# Mutations of a minibinder against an Aureimonas DUF6894 domain-containing protein

The starting design was a 94-residue helical minibinder that lay against its target mainly through helices 3 and 4. The target was a DUF6894 domain-containing protein from Aureimonas, possibly represented here by a single domain. All structures and binding outcomes below are computational predictions, and none was measured.

Target sequence: MRYYFNQIKGDGVVLDHEGSEHPDLAAALTEAVDAAREIMAVAVRSGWDISHEAFEVLDETHQVLARVPFSTVLSQREPSTKL

Starting binder sequence: MSLFDILIELIDELIREVKENYDINSPIIISALRRLEKMKSAIEEMRDKGSGKGLRAGKFELRNIYADLEPTGKTEKIPLEILKIFNKAIKKYQ

On helix 3, binder Arg56 lay along a target helix beside Ala35 and formed salt bridges with Glu31, Asp34 and Glu38. Target Glu38 also hydrogen-bonded to the binder backbone at Gly54, Arg56 and Ala57. Binder Phe60 sat among the target's nonpolar Phe5, Ala35, Ile39 and Phe55. Further along, binder Arg63 paired with target Asp16 and hydrogen-bonded to the backbone of Phe5 and Val14, while binder Ala67 rested on Val14.

On helix 4, binder Leu80, Leu83 and Lys84 surrounded Glu18 in a target loop. Binder Asn87 and Lys91 hydrogen-bonded to the target backbone at Gly19 and Glu21, respectively.

Each variant was built on and compared with the baseline, the best design up to that point. Mutations always refer to the binder.

## Y66H

Where Y66H was made, predicted affinity was essentially preserved. Neither tyrosine nor the smaller histidine kept a stable contact with the target from this helix 3 position, so the exchange probably had little to disturb. The starting design remained the baseline.

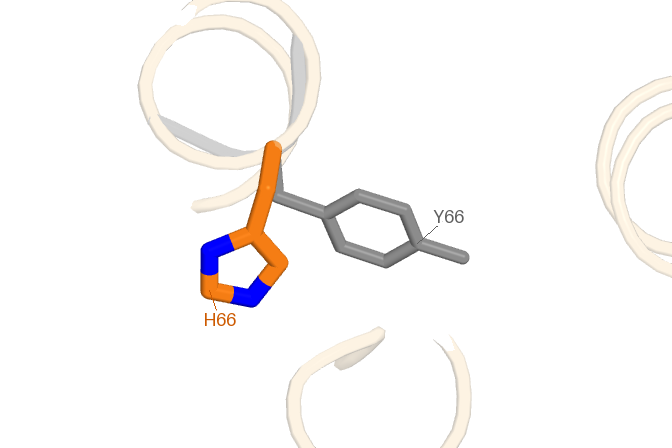
Close-up of Y66H, with the old side chain in gray and the new one in orange; target residues, blue in these views, are too distant to be drawn here. Each close-up shows one of several predicted models, with close polar atoms joined by dashes; the text goes by what most predictions agree on, which may be fewer bonds.

## L55F

Predicted engagement of the target by the L55F variant intensified. Both leucine and phenylalanine only grazed target Glu38 from helix 3, so direct contact did not explain the gain. Elsewhere, binder Asn64 acquired hydrogen bonds to target Gln7 and Lys9. Binder Arg63 gained a salt bridge to target Glu18 and lost its bonds to the Phe5 and Val14 backbone, while binder Lys84 lost its packing against Glu18. The larger ring may have subtly altered how the helix was seated. This variant became the baseline.

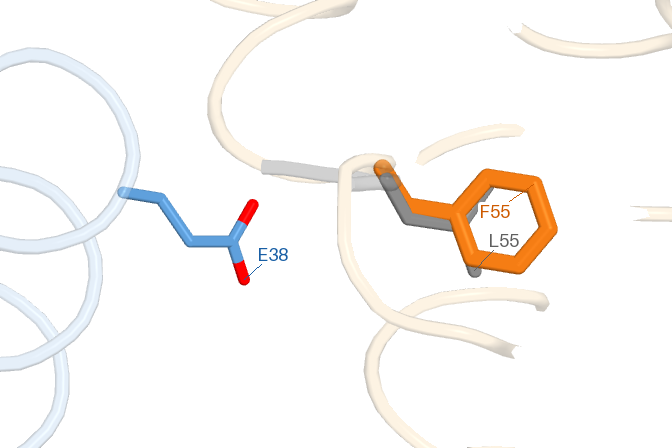
Close-up of L55F with target Glu38.

## R56Y

When R56Y was assessed, the binder underperformed the baseline in predicted binding. Tyrosine kept arginine's packing against target Glu31, Asp34, Ala35 and Glu38, as well as the backbone hydrogen bond to Glu38, but the salt bridges disappeared. This suggested that covering the acidic helix face was not enough and that the positive charge mattered. Arg56 was retained.

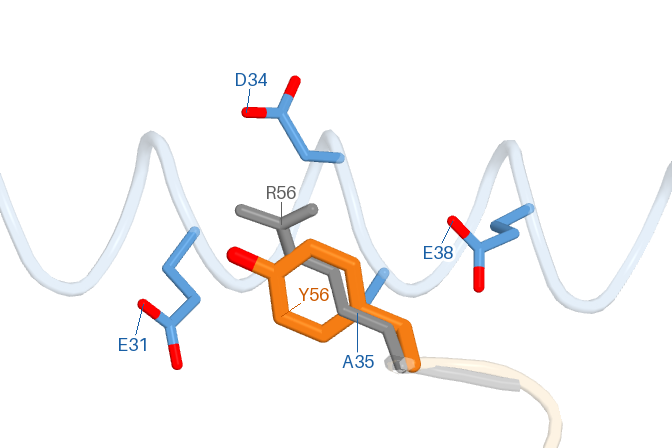
Close-up of R56Y with target Glu31, Asp34, Ala35 and Glu38.

## I90L

With I90L, modelled affinity fell sharply. Either isomer made only marginal contact with target Glu31 from helix 4, but the backbone hydrogen bond from binder Gly54 to target Glu38 was lost. Moving the side-chain branch may have changed packing within the binder, although the contacts hardly accounted for so large a drop. Ile90 was kept.

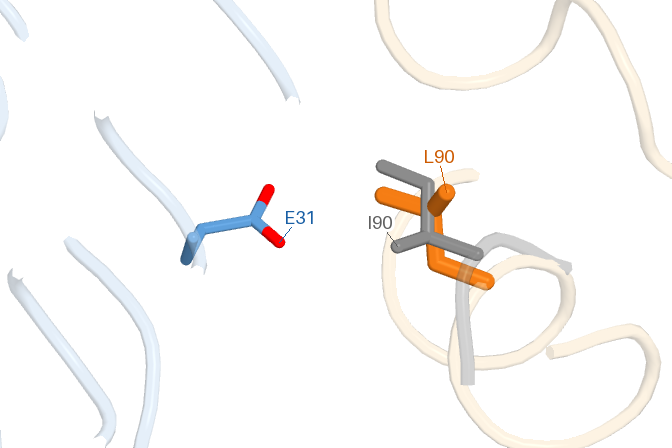
Close-up of I90L with target Glu31.

## N64V and L80V

Computed engagement by the variant carrying N64V and L80V persisted almost unchanged. On helix 3, valine gave up Asn64's hydrogen bonds to target Gln7 and Lys9 and leaned on Val14 instead. On helix 4, shortening Leu80 removed a slight contact with target Glu18. Nonpolar contact may have offset the lost polar bonds in this setting, but the mutations were not separated. Neither was carried forward.

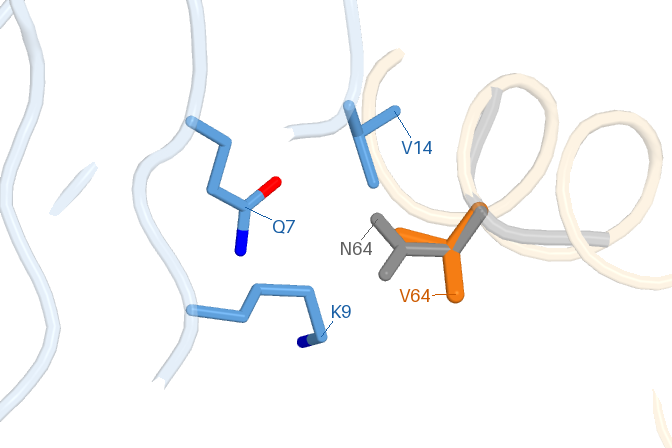
Close-up of N64V with target Gln7, Lys9 and Val14.

## L83A

On assessment, L83A was predicted to perform like the baseline. Alanine still met target Glu18 from helix 4, as leucine had. The model also showed binder Lys77 against target His17, Ile78 against Glu18, and Asn87 bonded to the Gly19 backbone. A large side chain seemed unnecessary here, perhaps because neighbors could settle against the target loop. The baseline kept Leu83.

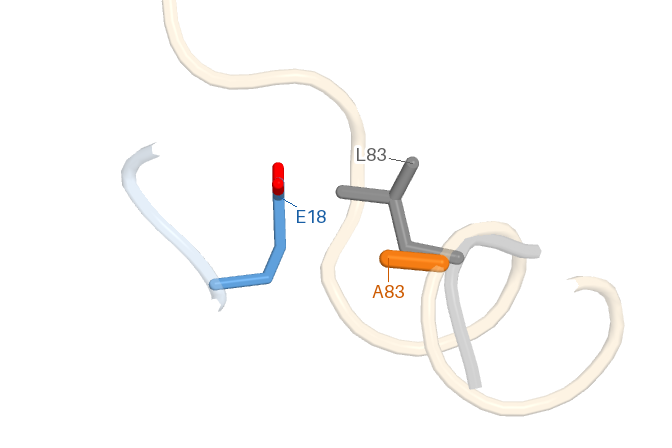
Close-up of L83A with target Glu18.

## R56Q and F60W

Where R56Q and F60W were combined, predicted affinity dropped steeply. Neutral glutamine hydrogen-bonded to target Glu31 and kept its contacts with Ala35 and Glu38, but it formed no salt bridges and no longer reached Asp34. Tryptophan stayed against target Phe5, Ile39 and Phe55, while exchanging Ala35 for Gln7. Lost charge and a poorer fit of the bulkier ring could both have contributed. The pair was discarded.

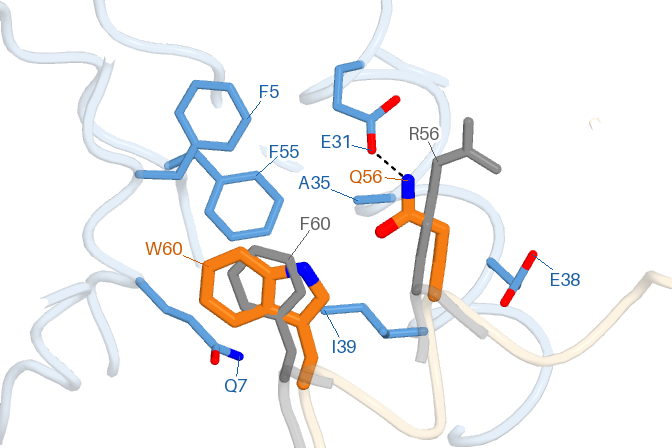
Close-up of R56Q and F60W with target Phe5, Gln7, Glu31, Ala35, Glu38, Ile39 and Phe55.

## R56N and R63H

Predicted engagement by the variant with R56N and R63H waned drastically. In the baseline, Arg56 had paired with target Glu31, Asp34 and Glu38, and Arg63 with Asp16 and Glu18. The variant could not be placed reliably on the target, so its new contacts were unknown. Replacing both arginines with shorter, largely neutral residues plausibly weakened attraction to the acidic surface, though the share of each was unresolved. The baseline stood.

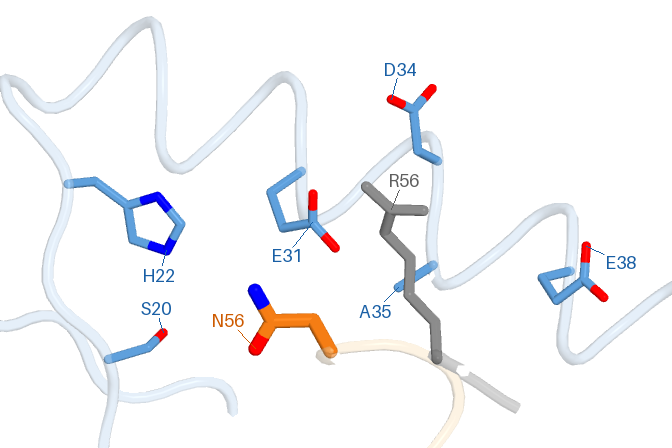
Close-up of R56N with target Ser20, His22, Glu31, Asp34, Ala35 and Glu38.

## F60Y

Assessed alone, F60Y underperformed the baseline in modelled binding. Tyrosine remained against target Ala35, Ile39 and Phe55 but lost phenylalanine's contact with Phe5. Binder Arg63 traded its Glu18 salt bridge for bonds to the target backbone at Phe5 and Val14, and Asn64 lost its bond to Gln7. The added hydroxyl probably suited this largely nonpolar site poorly. Phe60 was retained.

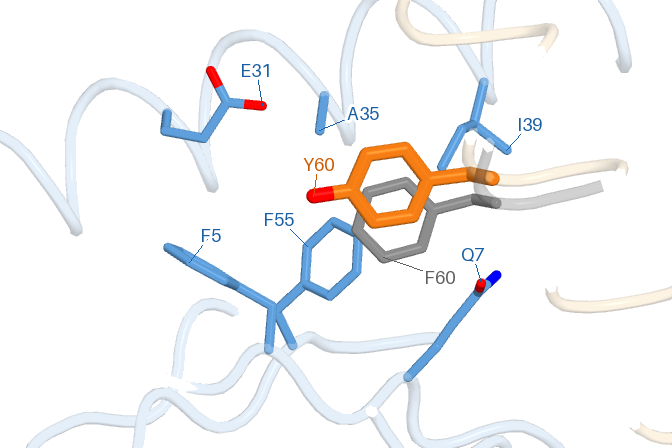
Close-up of F60Y with target Phe5, Gln7, Glu31, Ala35, Ile39 and Phe55.

## R63N and A67H

With R63N and A67H together on helix 3, predicted affinity climbed. Asparagine gave up arginine's salt bridges to target Asp16 and Glu18 and only brushed the stretch from Val14 to His17. Histidine rested on target Val14, as alanine had. New packing appeared between binder Asn64 and target Val14, Leu80 and His17, and Lys84 and Glu18.

A shorter residue at 63 may have let the target loop fit more closely, and histidine may have covered Val14 better, but neither mutation could be credited alone. The Arg63 salt bridges were dispensable in this combination. Both mutations joined L55F in the baseline.

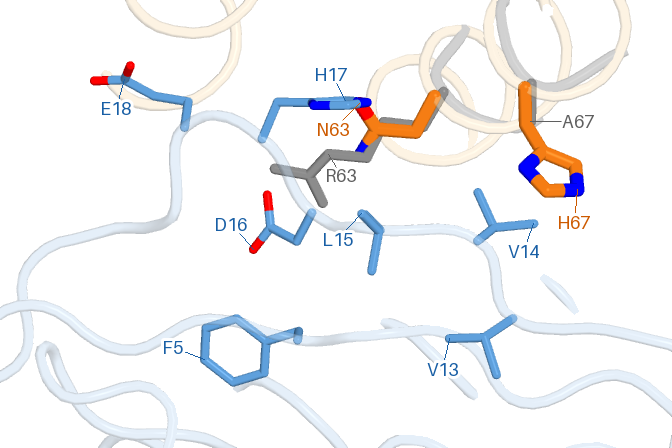
Close-up of R63N and A67H with target Phe5 and Val13 through Glu18.

## L80Q

Modelled engagement by the L80Q variant stayed about level. Leucine had lain against target His17 and Glu18, whereas the polar glutamine only skimmed Glu18. This packing at the edge of the interface therefore appeared to contribute little. Leu80 remained in the baseline.

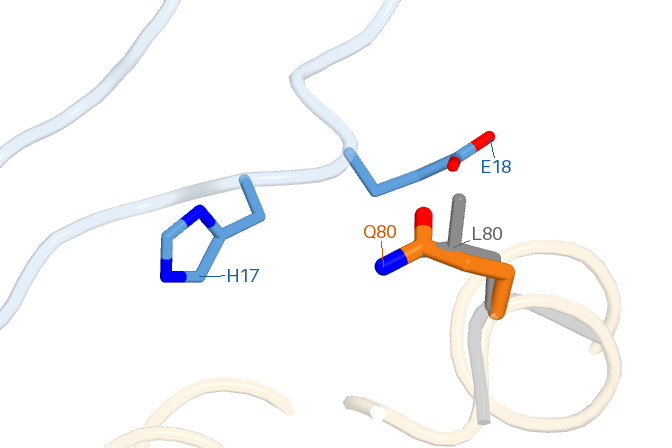
Close-up of L80Q with target His17 and Glu18.

## N87S

Once assessed, N87S fell short of the baseline in predicted binding. Asparagine had hydrogen-bonded from helix 4 to the backbone of target Gly19, while serine made only faint contact with Gly19 and Ser20. Binder Leu80 also lost its contact with target His17. Serine was probably too short to reach the backbone and hold the helix against the loop. Asn87 was kept.

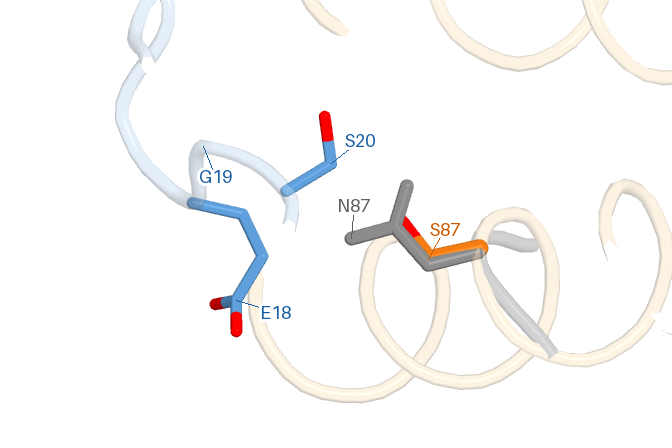
Close-up of N87S with target Glu18, Gly19 and Ser20.

## Y66H and E81K

Where Y66H was paired with E81K, computed affinity was largely preserved. Unlike tyrosine, His66 came into light contact with target His17. Position 81 on helix 4 had no lasting target contact as either glutamate or lysine. Added positive charge without a partner thus seemed to offer little, even against an acidic site. Neither mutation was adopted.

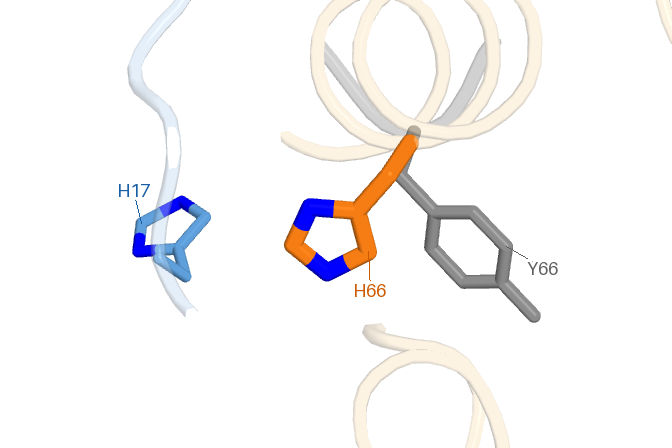
Close-up of Y66H with target His17.

## R56I and F60Y

Predicted engagement by the variant bearing R56I and F60Y waned. Isoleucine touched only target Ala35 and Glu38, losing arginine's salt bridges, here to Glu31 and Glu38, and its backbone bond to Glu38. Binder Gly54 lost its bond to Glu38 as well, and Ala57 its packing there.

Tyr60 kept all of phenylalanine's nonpolar partners and added a hydrogen bond to target Glu31, which also gained a salt bridge from binder Lys59. These additions apparently did not compensate. Because F60Y alone had been unfavorable on the earlier baseline, either mutation could have contributed. Both were dropped.

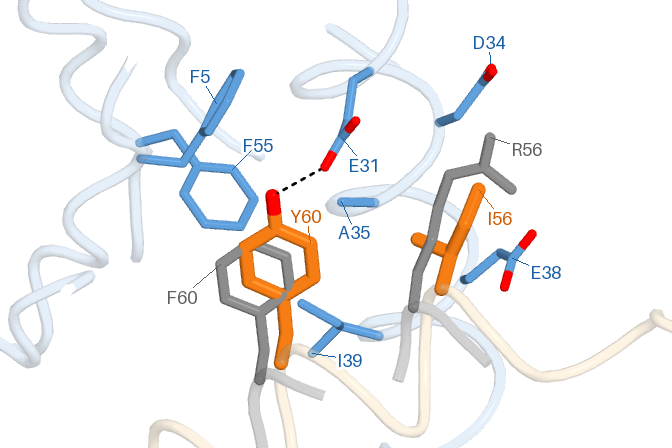
Close-up of R56I and F60Y with target Phe5, Glu31, Asp34, Ala35, Glu38, Ile39 and Phe55.

## L83V and K84R

Assessed together, L83V and K84R roughly matched the baseline in predicted binding. Valine replaced leucine against target Glu18, and arginine reproduced lysine's packing and salt bridge with the same residue. As with L83A, a smaller nonpolar side chain seemed sufficient at 83. The baseline was unchanged.

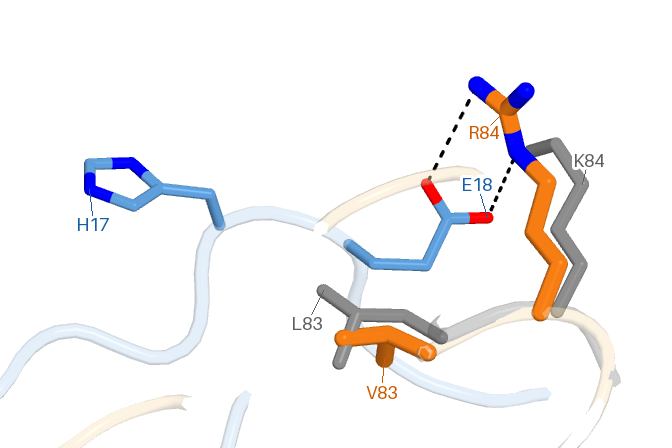
Close-up of L83V and K84R with target His17 and Glu18.

## K84R

With K84R alone, predicted affinity again held steady. Both long, positively charged side chains lay against target Glu18 and formed a salt bridge with it, suggesting that either could fill this role. Lys84 was retained.

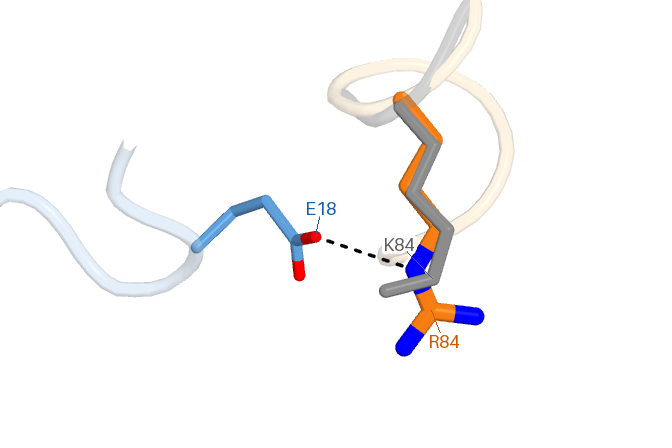
Close-up of K84R with target Glu18.

## K38R and N64I

Computed engagement by the variant with K38R and N64I waned severely. On helix 2, arginine lost lysine's glancing contact with target Ser46. Isoleucine kept Asn64's contact with target Val14 but could not hydrogen-bond to Gln7 or Lys9. Binder Arg56 also lost its salt bridge to target Glu38, and Leu80 its contact with His17.

The N64V variant had lost the same hydrogen bonds with little effect on an earlier baseline, so their loss was not a sufficient explanation. Isoleucine's extra bulk, the changed neighbors at 63 and 67, or K38R may have mattered. The pair was not kept.

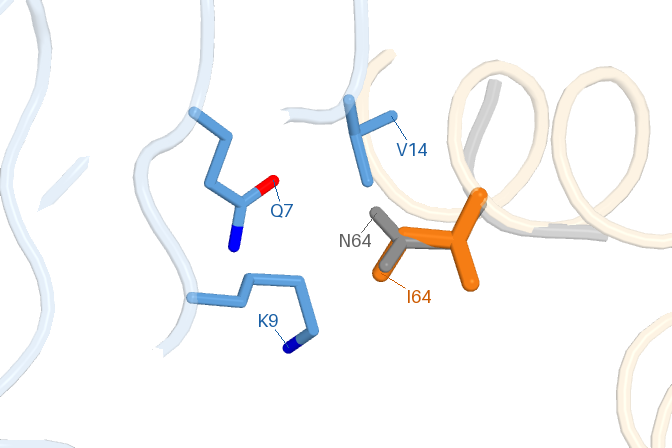
Close-up of N64I with target Gln7, Lys9 and Val14.

## Final design

The best design carried L55F, R63N and A67H. It was predicted to bind far better than the starting design, and its interface was modelled with confidence.

Final binder sequence: MSLFDILIELIDELIREVKENYDINSPIIISALRRLEKMKSAIEEMRDKGSGKGFRAGKFELNNIYHDLEPTGKTEKIPLEILKIFNKAIKKYQ

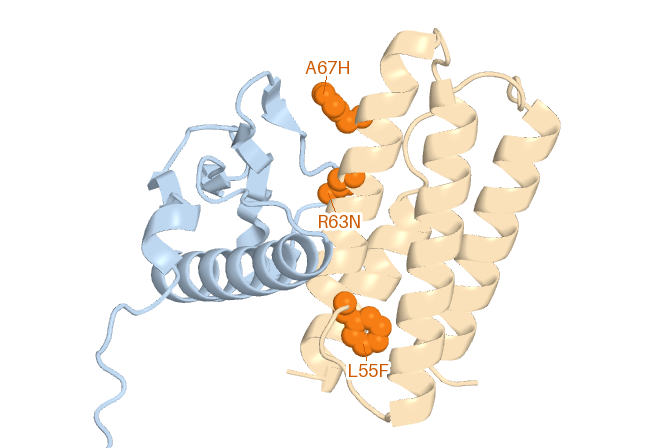
The whole final complex, with the target in pale blue, the binder in pale orange and side chains that differ from the start as orange spheres.

## What the predictions favored for this target

The predictions favored a long, positive side chain at binder position 56, facing target Glu31 and Glu38, with the neighboring binder backbone bonded to Glu38. At 60 they favored phenylalanine, seated among target Phe5, Ala35, Ile39 and Phe55. Every variant that removed Arg56, or put tyrosine or tryptophan at 60, fared worse, although several carried a second mutation.

Along the target's strands and loop, the preferred arrangement combined binder Asn63 with His67 over Val14, while Asn64 reached Gln7 and Lys9. On helix 4, the models favored asparagine over serine at 87 for bonding to the target's Gly19 backbone, and accepted lysine or arginine at 84 opposite Glu18. Binder Lys91 kept its bond to the Glu21 backbone but was never varied. Positions 66, 80, 81 and 83 tolerated the substitutions tried.

Slight target contact did not make a position unimportant, since the predictions preferred phenylalanine to leucine at binder position 55 and strongly preferred isoleucine to leucine at 90. They argued against I90L, the K38R and N64I combination, shortening Asn87, and above all giving up the charge at 56 while altering the ring at 60 to tryptophan or the arginine at 63 to histidine.